Researcher: The target is thiamine phosphate synthase from Ruminococcus: MKRICVTNRLLCQEDFLSRVQKIAAAGADAILLREKDLSETQYAILAKQVQEICLLYNVSLLLNSFWQTAATMHLPVQLPMPQFQKLSSADRQEIPAVGVSVHSIAEAHYAQAHHADWLIAGHIFPTACKPDLPPRGIPFLQQICDAVSIPVYAIGGITAEQQECIQAAGASGCCVMSQWMTCANPQTELQKWRNFS

The starting design is a 90-residue minibinder: MSQEELEERLRELKALVEAGELSDEELYRAAMDLYAQVSNARSAVAMRRGSKAGGRERRRMARIMAFAERAIAYLQRLLRRLARRIARQR

The predicted pose of the binder on its target:
Amino acid sequence: MKRICVTNRLLCQEDFLSRVQKIAAAGADAILLREKDLSETQYAILAKQVQEICLLYNVSLLLNSFWQTAATMHLPVQLPMPQFQKLSSADRQEIPAVGVSVHSIAEAHYAQAHHADWLIAGHIFPTACKPDLPPRGIPFLQQICDAVSIPVYAIGGITAEQQECIQAAGASGCCVMSQWMTCANPQTELQKWRNFS
Amino acid sequence: MSQEELEERLRELKALVEAGELSDEELYRAAMDLYAQVSNARSAVAMRRGSKAGGRERRRMARIMAFAERAIAYLQRLLRRLARRIARQR
């Protein structure tokens, strides 16, 4: 089961690139560069810097929302549903792979029918990042996994103790943001997750 | 970029290494560029693996992943060798 680090530099209490390097060195399977407050120019500069770290540690890199940057860099991208719906066929062809963030069974069906390459489904458990959004729970995750044949990754409030039930629901991996952006020692923290791979 | 295109670029790089016509710095830059491209392709395939996809698609993804892992292993060894040579020249 894959362990995907979702970034948020505003949560970091140290230099962001230093944090990314520690996460990569600790053996995260992928880094999803989610930095929503940046301009695309600022994002592209940061993406190049993060890519250098990912190459050094042989870690997969996914971009978030900035599909034009992803097309230019030839990287996969994670999109919210509204962006995915607006993406033209011509632009889609310039992106090597597209994942879609979904919050309902209907969105999961739509994304698969329109050739999304994977889904991120959330929020599964309560999370400080979105305190106003009610958690959907494991039954929702299982319904999404049963509804589609493409890979499904779970996000929202997931801890290392919950990996077994996430995998049992049919998910291909977990996305973690706050816990890895803020923990004291990424090496020690990520070792808790390796027991399920 | 397709697996076929990446395979061709890898063959071209190997030919350049054997020919000895490029400096170690030039080879390093070429190898790093290809490494980034193969790594990006691996990233896309890695996210698509392991679902309930049919056997044909699962085998296709496995072939692309196997190619990418072999190419990365070769490129990492080459990059390390070139980095050592460049460092000794300074």

How does it sit?

Modeller: Mainly through its second helix. Binder Met47 lies among the target's hydrophobic Ile4, Leu62, Trp118 and Tyr153, while binder Asn40, Arg42, Ser43 and Arg48 make polar contacts. The following loop rests against the target around Ser149. These structures are computed, and every effect on binding is predicted from them rather than measured. The best design so far serves as the template for each mutant.

Researcher: What does R42Y+M47N do?

Modeller: It comes out behind in the prediction. The binder shifts pose, putting both new residues beside target Gln142. Polar asparagine probably suits Met47's hydrophobic pocket poorly, though Arg42's hydrogen bonds to target Asn58 are also lost.

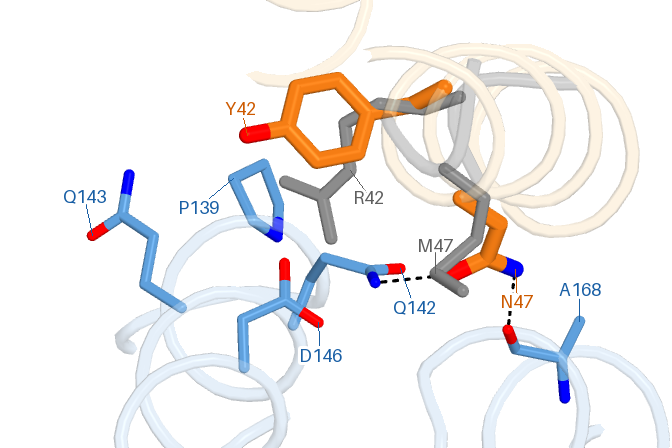
R42Y+M47N near target Pro139, Gln142 and Ala168, with the old binder overlaid on the new pose, old side chains gray, new ones orange and target residues blue. The close-ups each come from a single predicted structure, whose polar contacts are dashed; the text counts only contacts that most of the models share.

Researcher: And R48D+K52Q?

Modeller: That mutant falls far behind, with no reliable placement. Aspartate replaces the arginine that paired with target Asp117, plausibly turning attraction into repulsion, but K52Q may contribute.

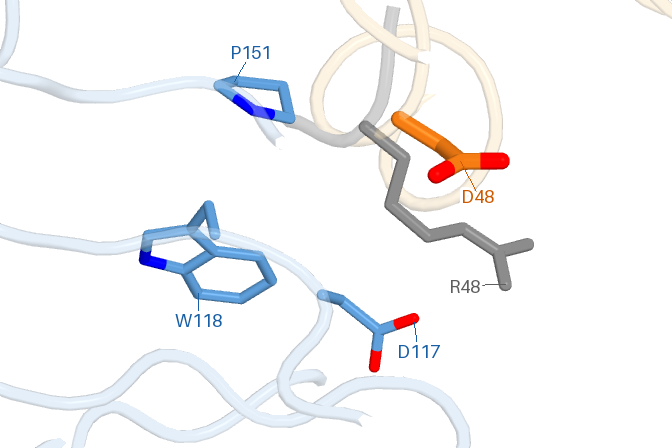
R48D beside target Asp117, Trp118 and Pro151.

Researcher: How about A46G+M47R?

Modeller: The modelled interaction gets much weaker, and the pose is uncertain. Burying a charge in Met47's pocket is likely costly, and glycine may loosen the helix.

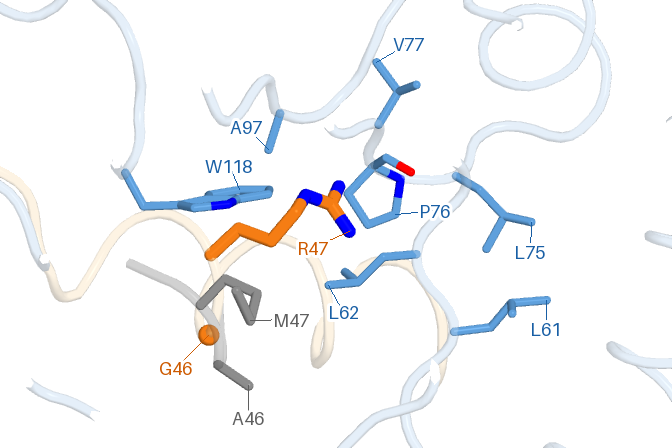
A46G+M47R laid onto the earlier pose, near target Leu62, Pro76 and Trp118.

Researcher: What happens with A36G+R48V?

Modeller: It comes out behind. Binder Gly36 only grazes target Leu55, where alanine made contact. Valine still meets target Asp117 but gives up the salt bridge and the contact with target Trp118.

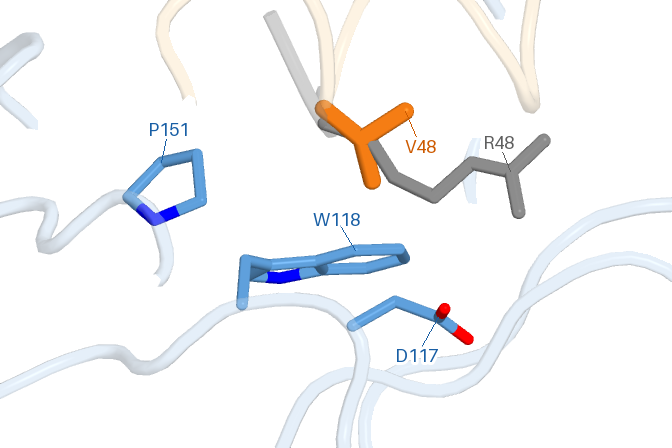
R48V with target Asp117 and Trp118.

Researcher: And N40Y+A46E?

Modeller: The prediction puts it far behind. Glutamate gains a salt bridge to target Lys2, but tyrosine loses Asn40's hydrogen bonds to target Gln51 and the backbone of Met73 and His74. Binder Ser43 also loses its bond to target Leu61. Those losses apparently outweigh the gain.

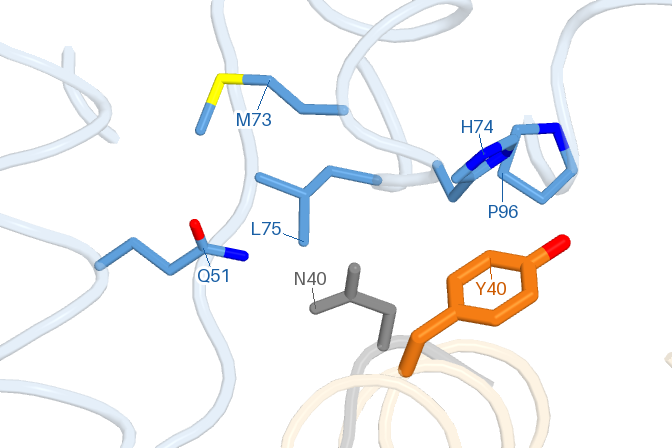
N40Y among target Gln51, Met73, His74 and Pro96.

Researcher: What about M47F+I72D?

Modeller: The modelled interaction gets weaker. Phenylalanine reaches more of the pocket, yet binder Ser43's bond to target Leu61 disappears, perhaps because the ring nudges the helix. Binder position 72 hardly meets the target either way, although aspartate there could disturb the binder itself.

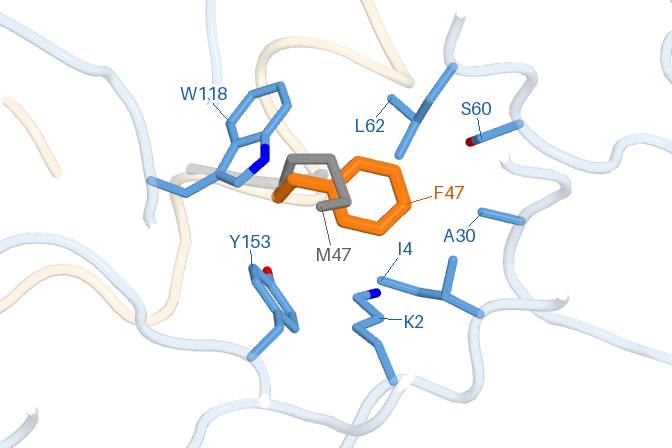
M47F amid target Ile4, Leu62, Trp118 and Tyr153.

Researcher: How does A44I+A46F fare?

Modeller: It comes out ahead in the prediction and becomes the template. Isoleucine extends from target Pro76 to Pro96 and Ala97. Phenylalanine lies against target Lys2, Asp29, Ala30 and Ser60, and its backbone bonds to that lysine. Both seem to fill space the alanines left empty, though their shares cannot be separated.

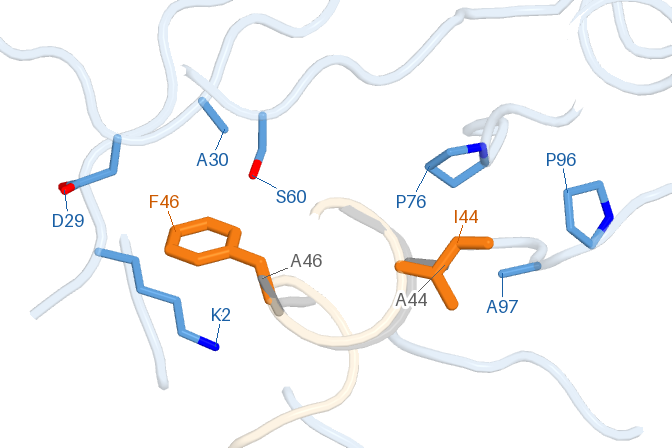
A44I+A46F against target Lys2, Asp29, Pro76 and Pro96.

Researcher: And Y35F+F46L?

Modeller: The prediction is about level, so the template stays. Without its hydroxyl, binder residue 35 touches target Leu55 but no longer bonds to its backbone, and binder Leu46 reaches only target Lys2. The contacts don't explain why these losses cost so little.

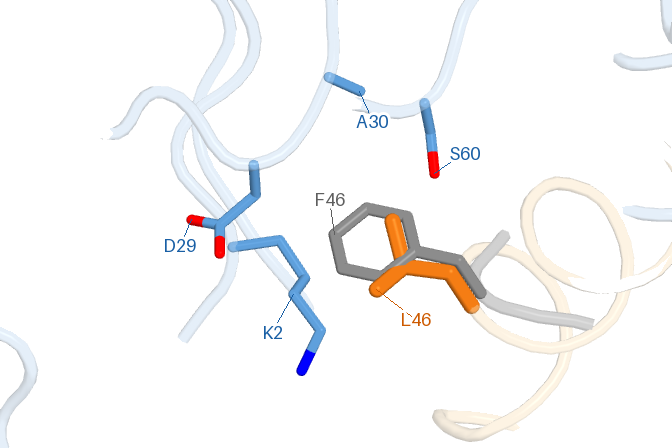
F46L with target Lys2, Asp29, Ala30 and Ser60.

Researcher: What of N40H+F46V?

Modeller: This one lands far behind. Histidine holds only target His74, and valine only target Lys2, whose charge now lies near binder Arg49. Since leucine at 46 shed the same contacts in a level mutant, N40H is the likelier cause, though valine also suits helices less well.

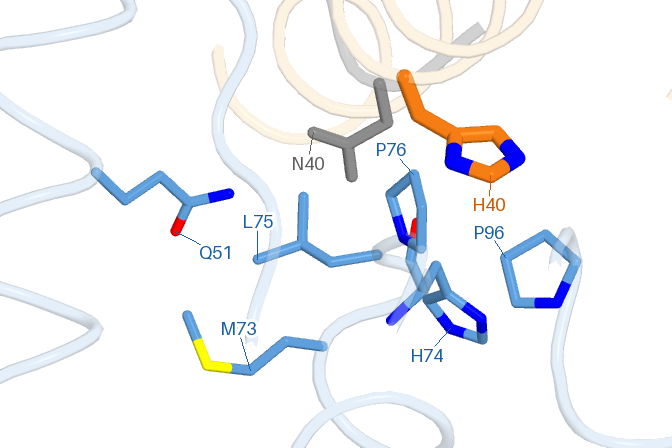
N40H near target Gln51, Met73 and His74.

Researcher: And S43L+R48A?

Modeller: The modelled interaction becomes much weaker. Leucine touches target Leu62 but cannot make serine's hydrogen bond to the neighbouring Leu61 backbone. Alanine abandons target Pro96, Asp117 and Trp118, and binder Asn40 loses part of its network too.

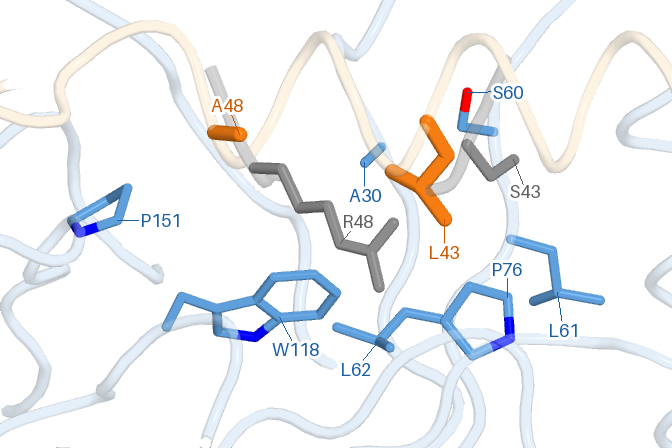
S43L+R48A near target Leu61, Leu62, Trp118 and Pro151.

Researcher: What does N40H+R42E give?

Modeller: A mutant far behind in the prediction, without a dependable pose. In the template, binder Arg42 bonds to target Ser60, so changing it alongside Asn40 may remove neighbouring polar anchors together.

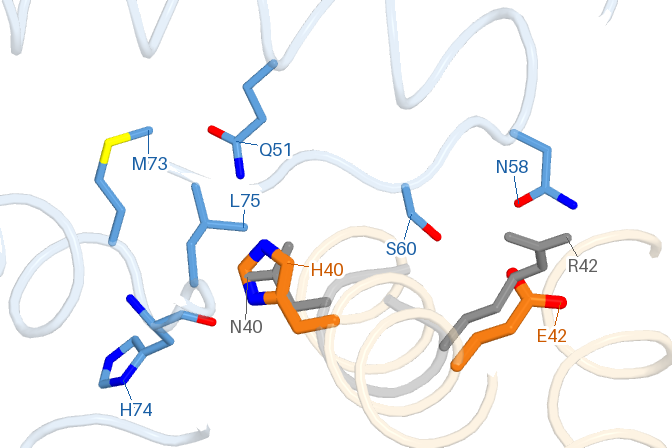
N40H+R42E with target Gln51, Asn58, Ser60 and His74.

Researcher: How about A36I+G50H?

Modeller: The modelled interaction gets stronger, and both replacements enter the template. Histidine contacts target Ile150 and Pro151 and bonds to the Ile150 backbone, where glycine offered little. Binder Arg42 and Gln76 gain bonds to target Asn58, while binder Lys52 releases target Ser149. Ile36, like the alanine it replaces, only brushes the target, but neither replacement is isolated.

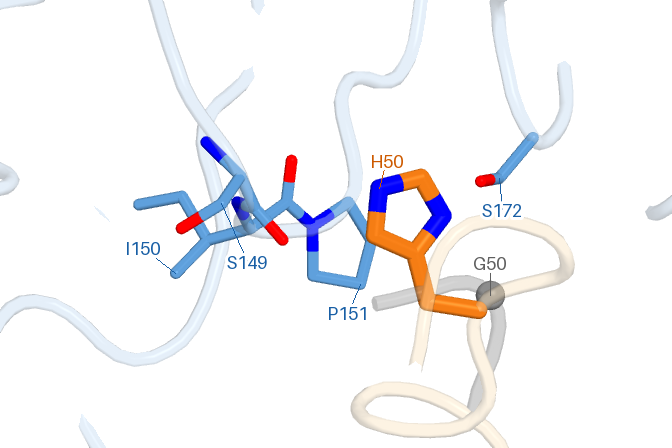
G50H beside target Ser149, Ile150 and Pro151.

Researcher: And Y35V+H50T?

Modeller: Essentially a tie, so neither is kept. The hydrogen bonds to target Leu55 and Ile150 go, while threonine still touches target Pro151. Binder Lys52 picks up target Val148 and Ser149, which may compensate.

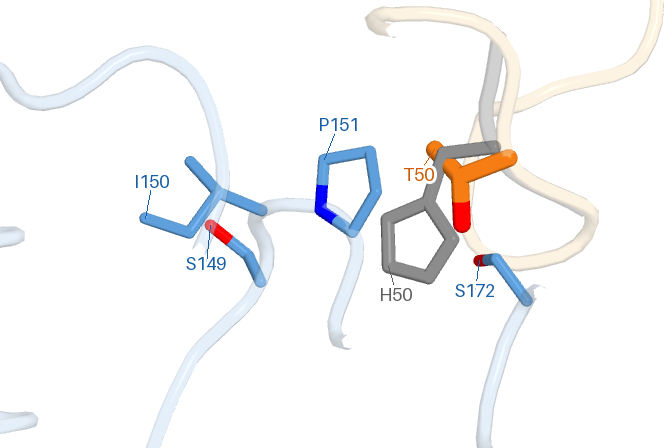
H50T with target Ile150 and Pro151.

Researcher: What about Y35L+Q76Y?

Modeller: The predicted interaction is about unchanged, and the template stands. Leucine touches target Leu55 without a hydrogen bond, but binder Tyr76, on the third helix, bonds to the backbone of target Leu55 and Asn58. That looks like an even trade.

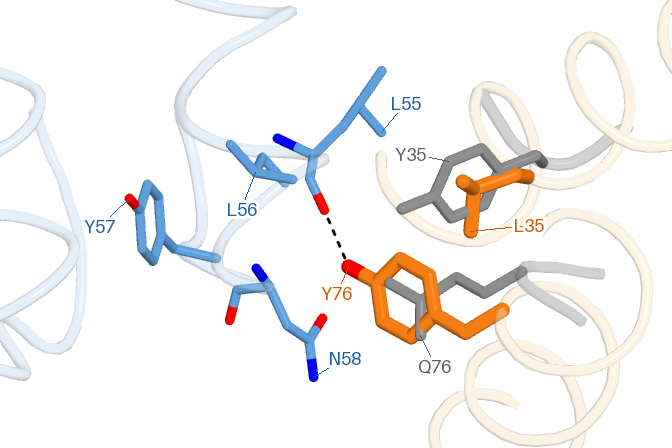
Y35L+Q76Y near target Leu55 and Asn58.

Researcher: And F46Y+M47R?

Modeller: It comes out far behind. The binder adopts another pose, with tyrosine against target Gln142 and Asp146 and arginine bonded to the backbone of target Ala168. This again suggests that the hydrophobic pocket disfavors a charge.

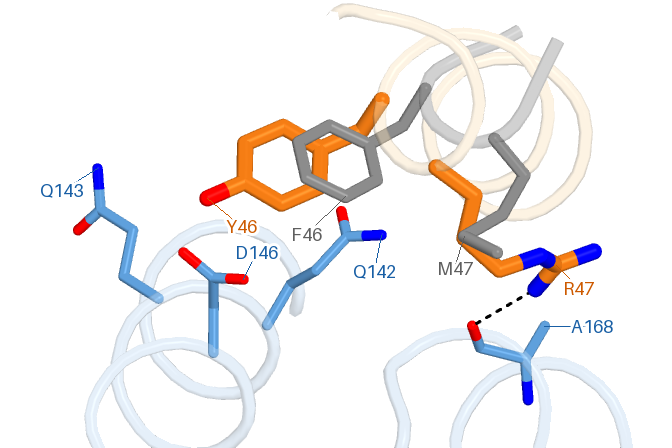
F46Y+M47R near target Gln142, Asp146 and Ala168, with the old binder overlaid on the new pose.

Researcher: How does N40H+H50R do?

Modeller: The modelled interaction weakens greatly. Histidine keeps most of Asn40's contacts but misses the backbone of target Met73, and arginine bonds to target Ser149 instead of Ile150. Such modest changes hardly explain the drop, though every mutant carrying N40H falls far behind.

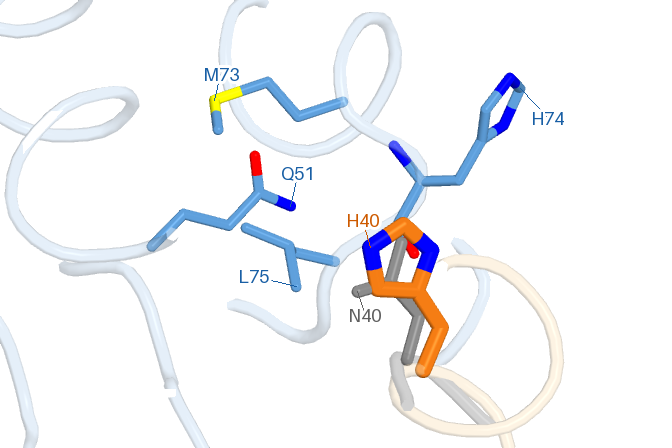
N40H with target Gln51, Met73, His74 and Leu75.

Researcher: And Y35H+H50G+S51G?

Modeller: That comes out ahead and is the new template. Binder His35 touches target Leu55 without tyrosine's bond, and Gly50 gives up target Ile150. However, the backbone of binder Gly51 bonds to target Ser172, where serine had no lasting contact, and binder Lys52 bonds to the target backbone at Asp146, Val148 and Ser149. The glycines may let the loop bend into a closer fit.

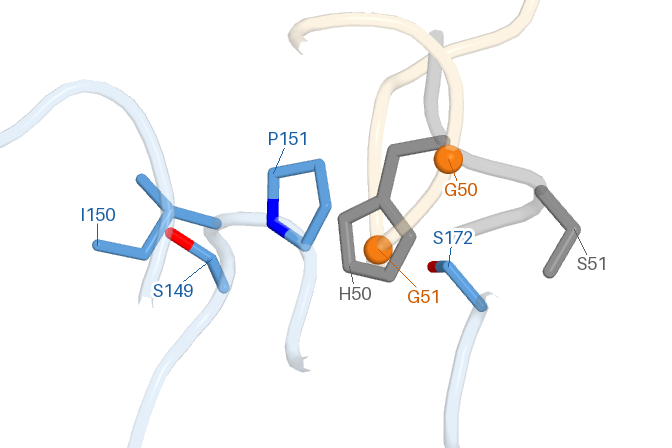
H50G+S51G beside target Ser149, Pro151 and Ser172.

Researcher: What happens with R42G+R48H+I72V?

Modeller: The prediction places it far behind. Glycine loses the bond to target Ser60. Histidine touches target Asp117 without a salt bridge and leaves target Pro96 and Trp118. Valine preserves the contact with target Asn58, so the lost arginines probably matter more.

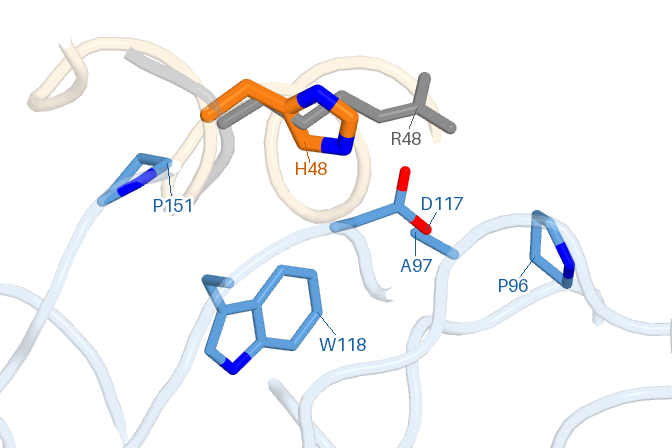
R48H near target Pro96, Asp117 and Trp118.

Researcher: Which design is best overall?

Modeller: The one carrying Y35H+A36I+A44I+A46F+S51G, which is far ahead of the start and has a confidently predicted interface: MSQEELEERLRELKALVEAGELSDEELYRAAMDLHIQVSNARSIVFMRRGGKAGGRERRRMARIMAFAERAIAYLQRLLRRLARRIARQR

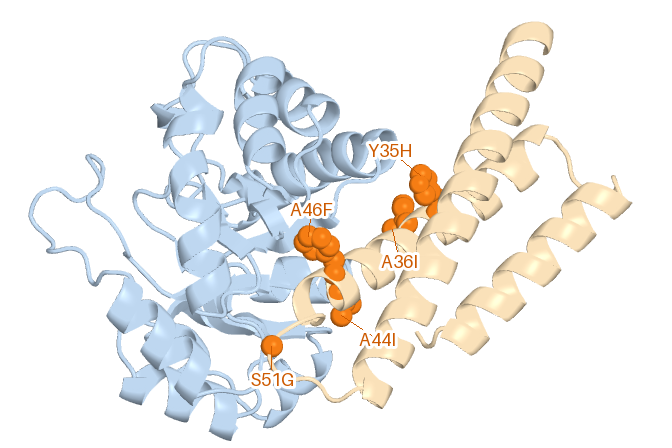
The whole final complex, target pale blue and binder pale orange, with side chains that differ from the start as orange spheres.

Researcher: What does this target want from a binder?

Modeller: Replacements come in groups here, so single-position preferences are inferences. The predictions favor a hydrophobic centre on the binder's second helix: flexible Met47 in the pocket, with Ile44 and a large side chain such as phenylalanine or leucine at 46. Around it they favor binder Asn40 and Ser43 bonding to target backbone, Arg42 reaching target Ser60, and Arg48 pairing with target Asp117. A flexible loop appears to help binder Lys52 reach the target backbone, while position 35 tolerates variety. They disfavor polar or charged residues at 47, rings at 40, and giving up the arginine at 42 or 48.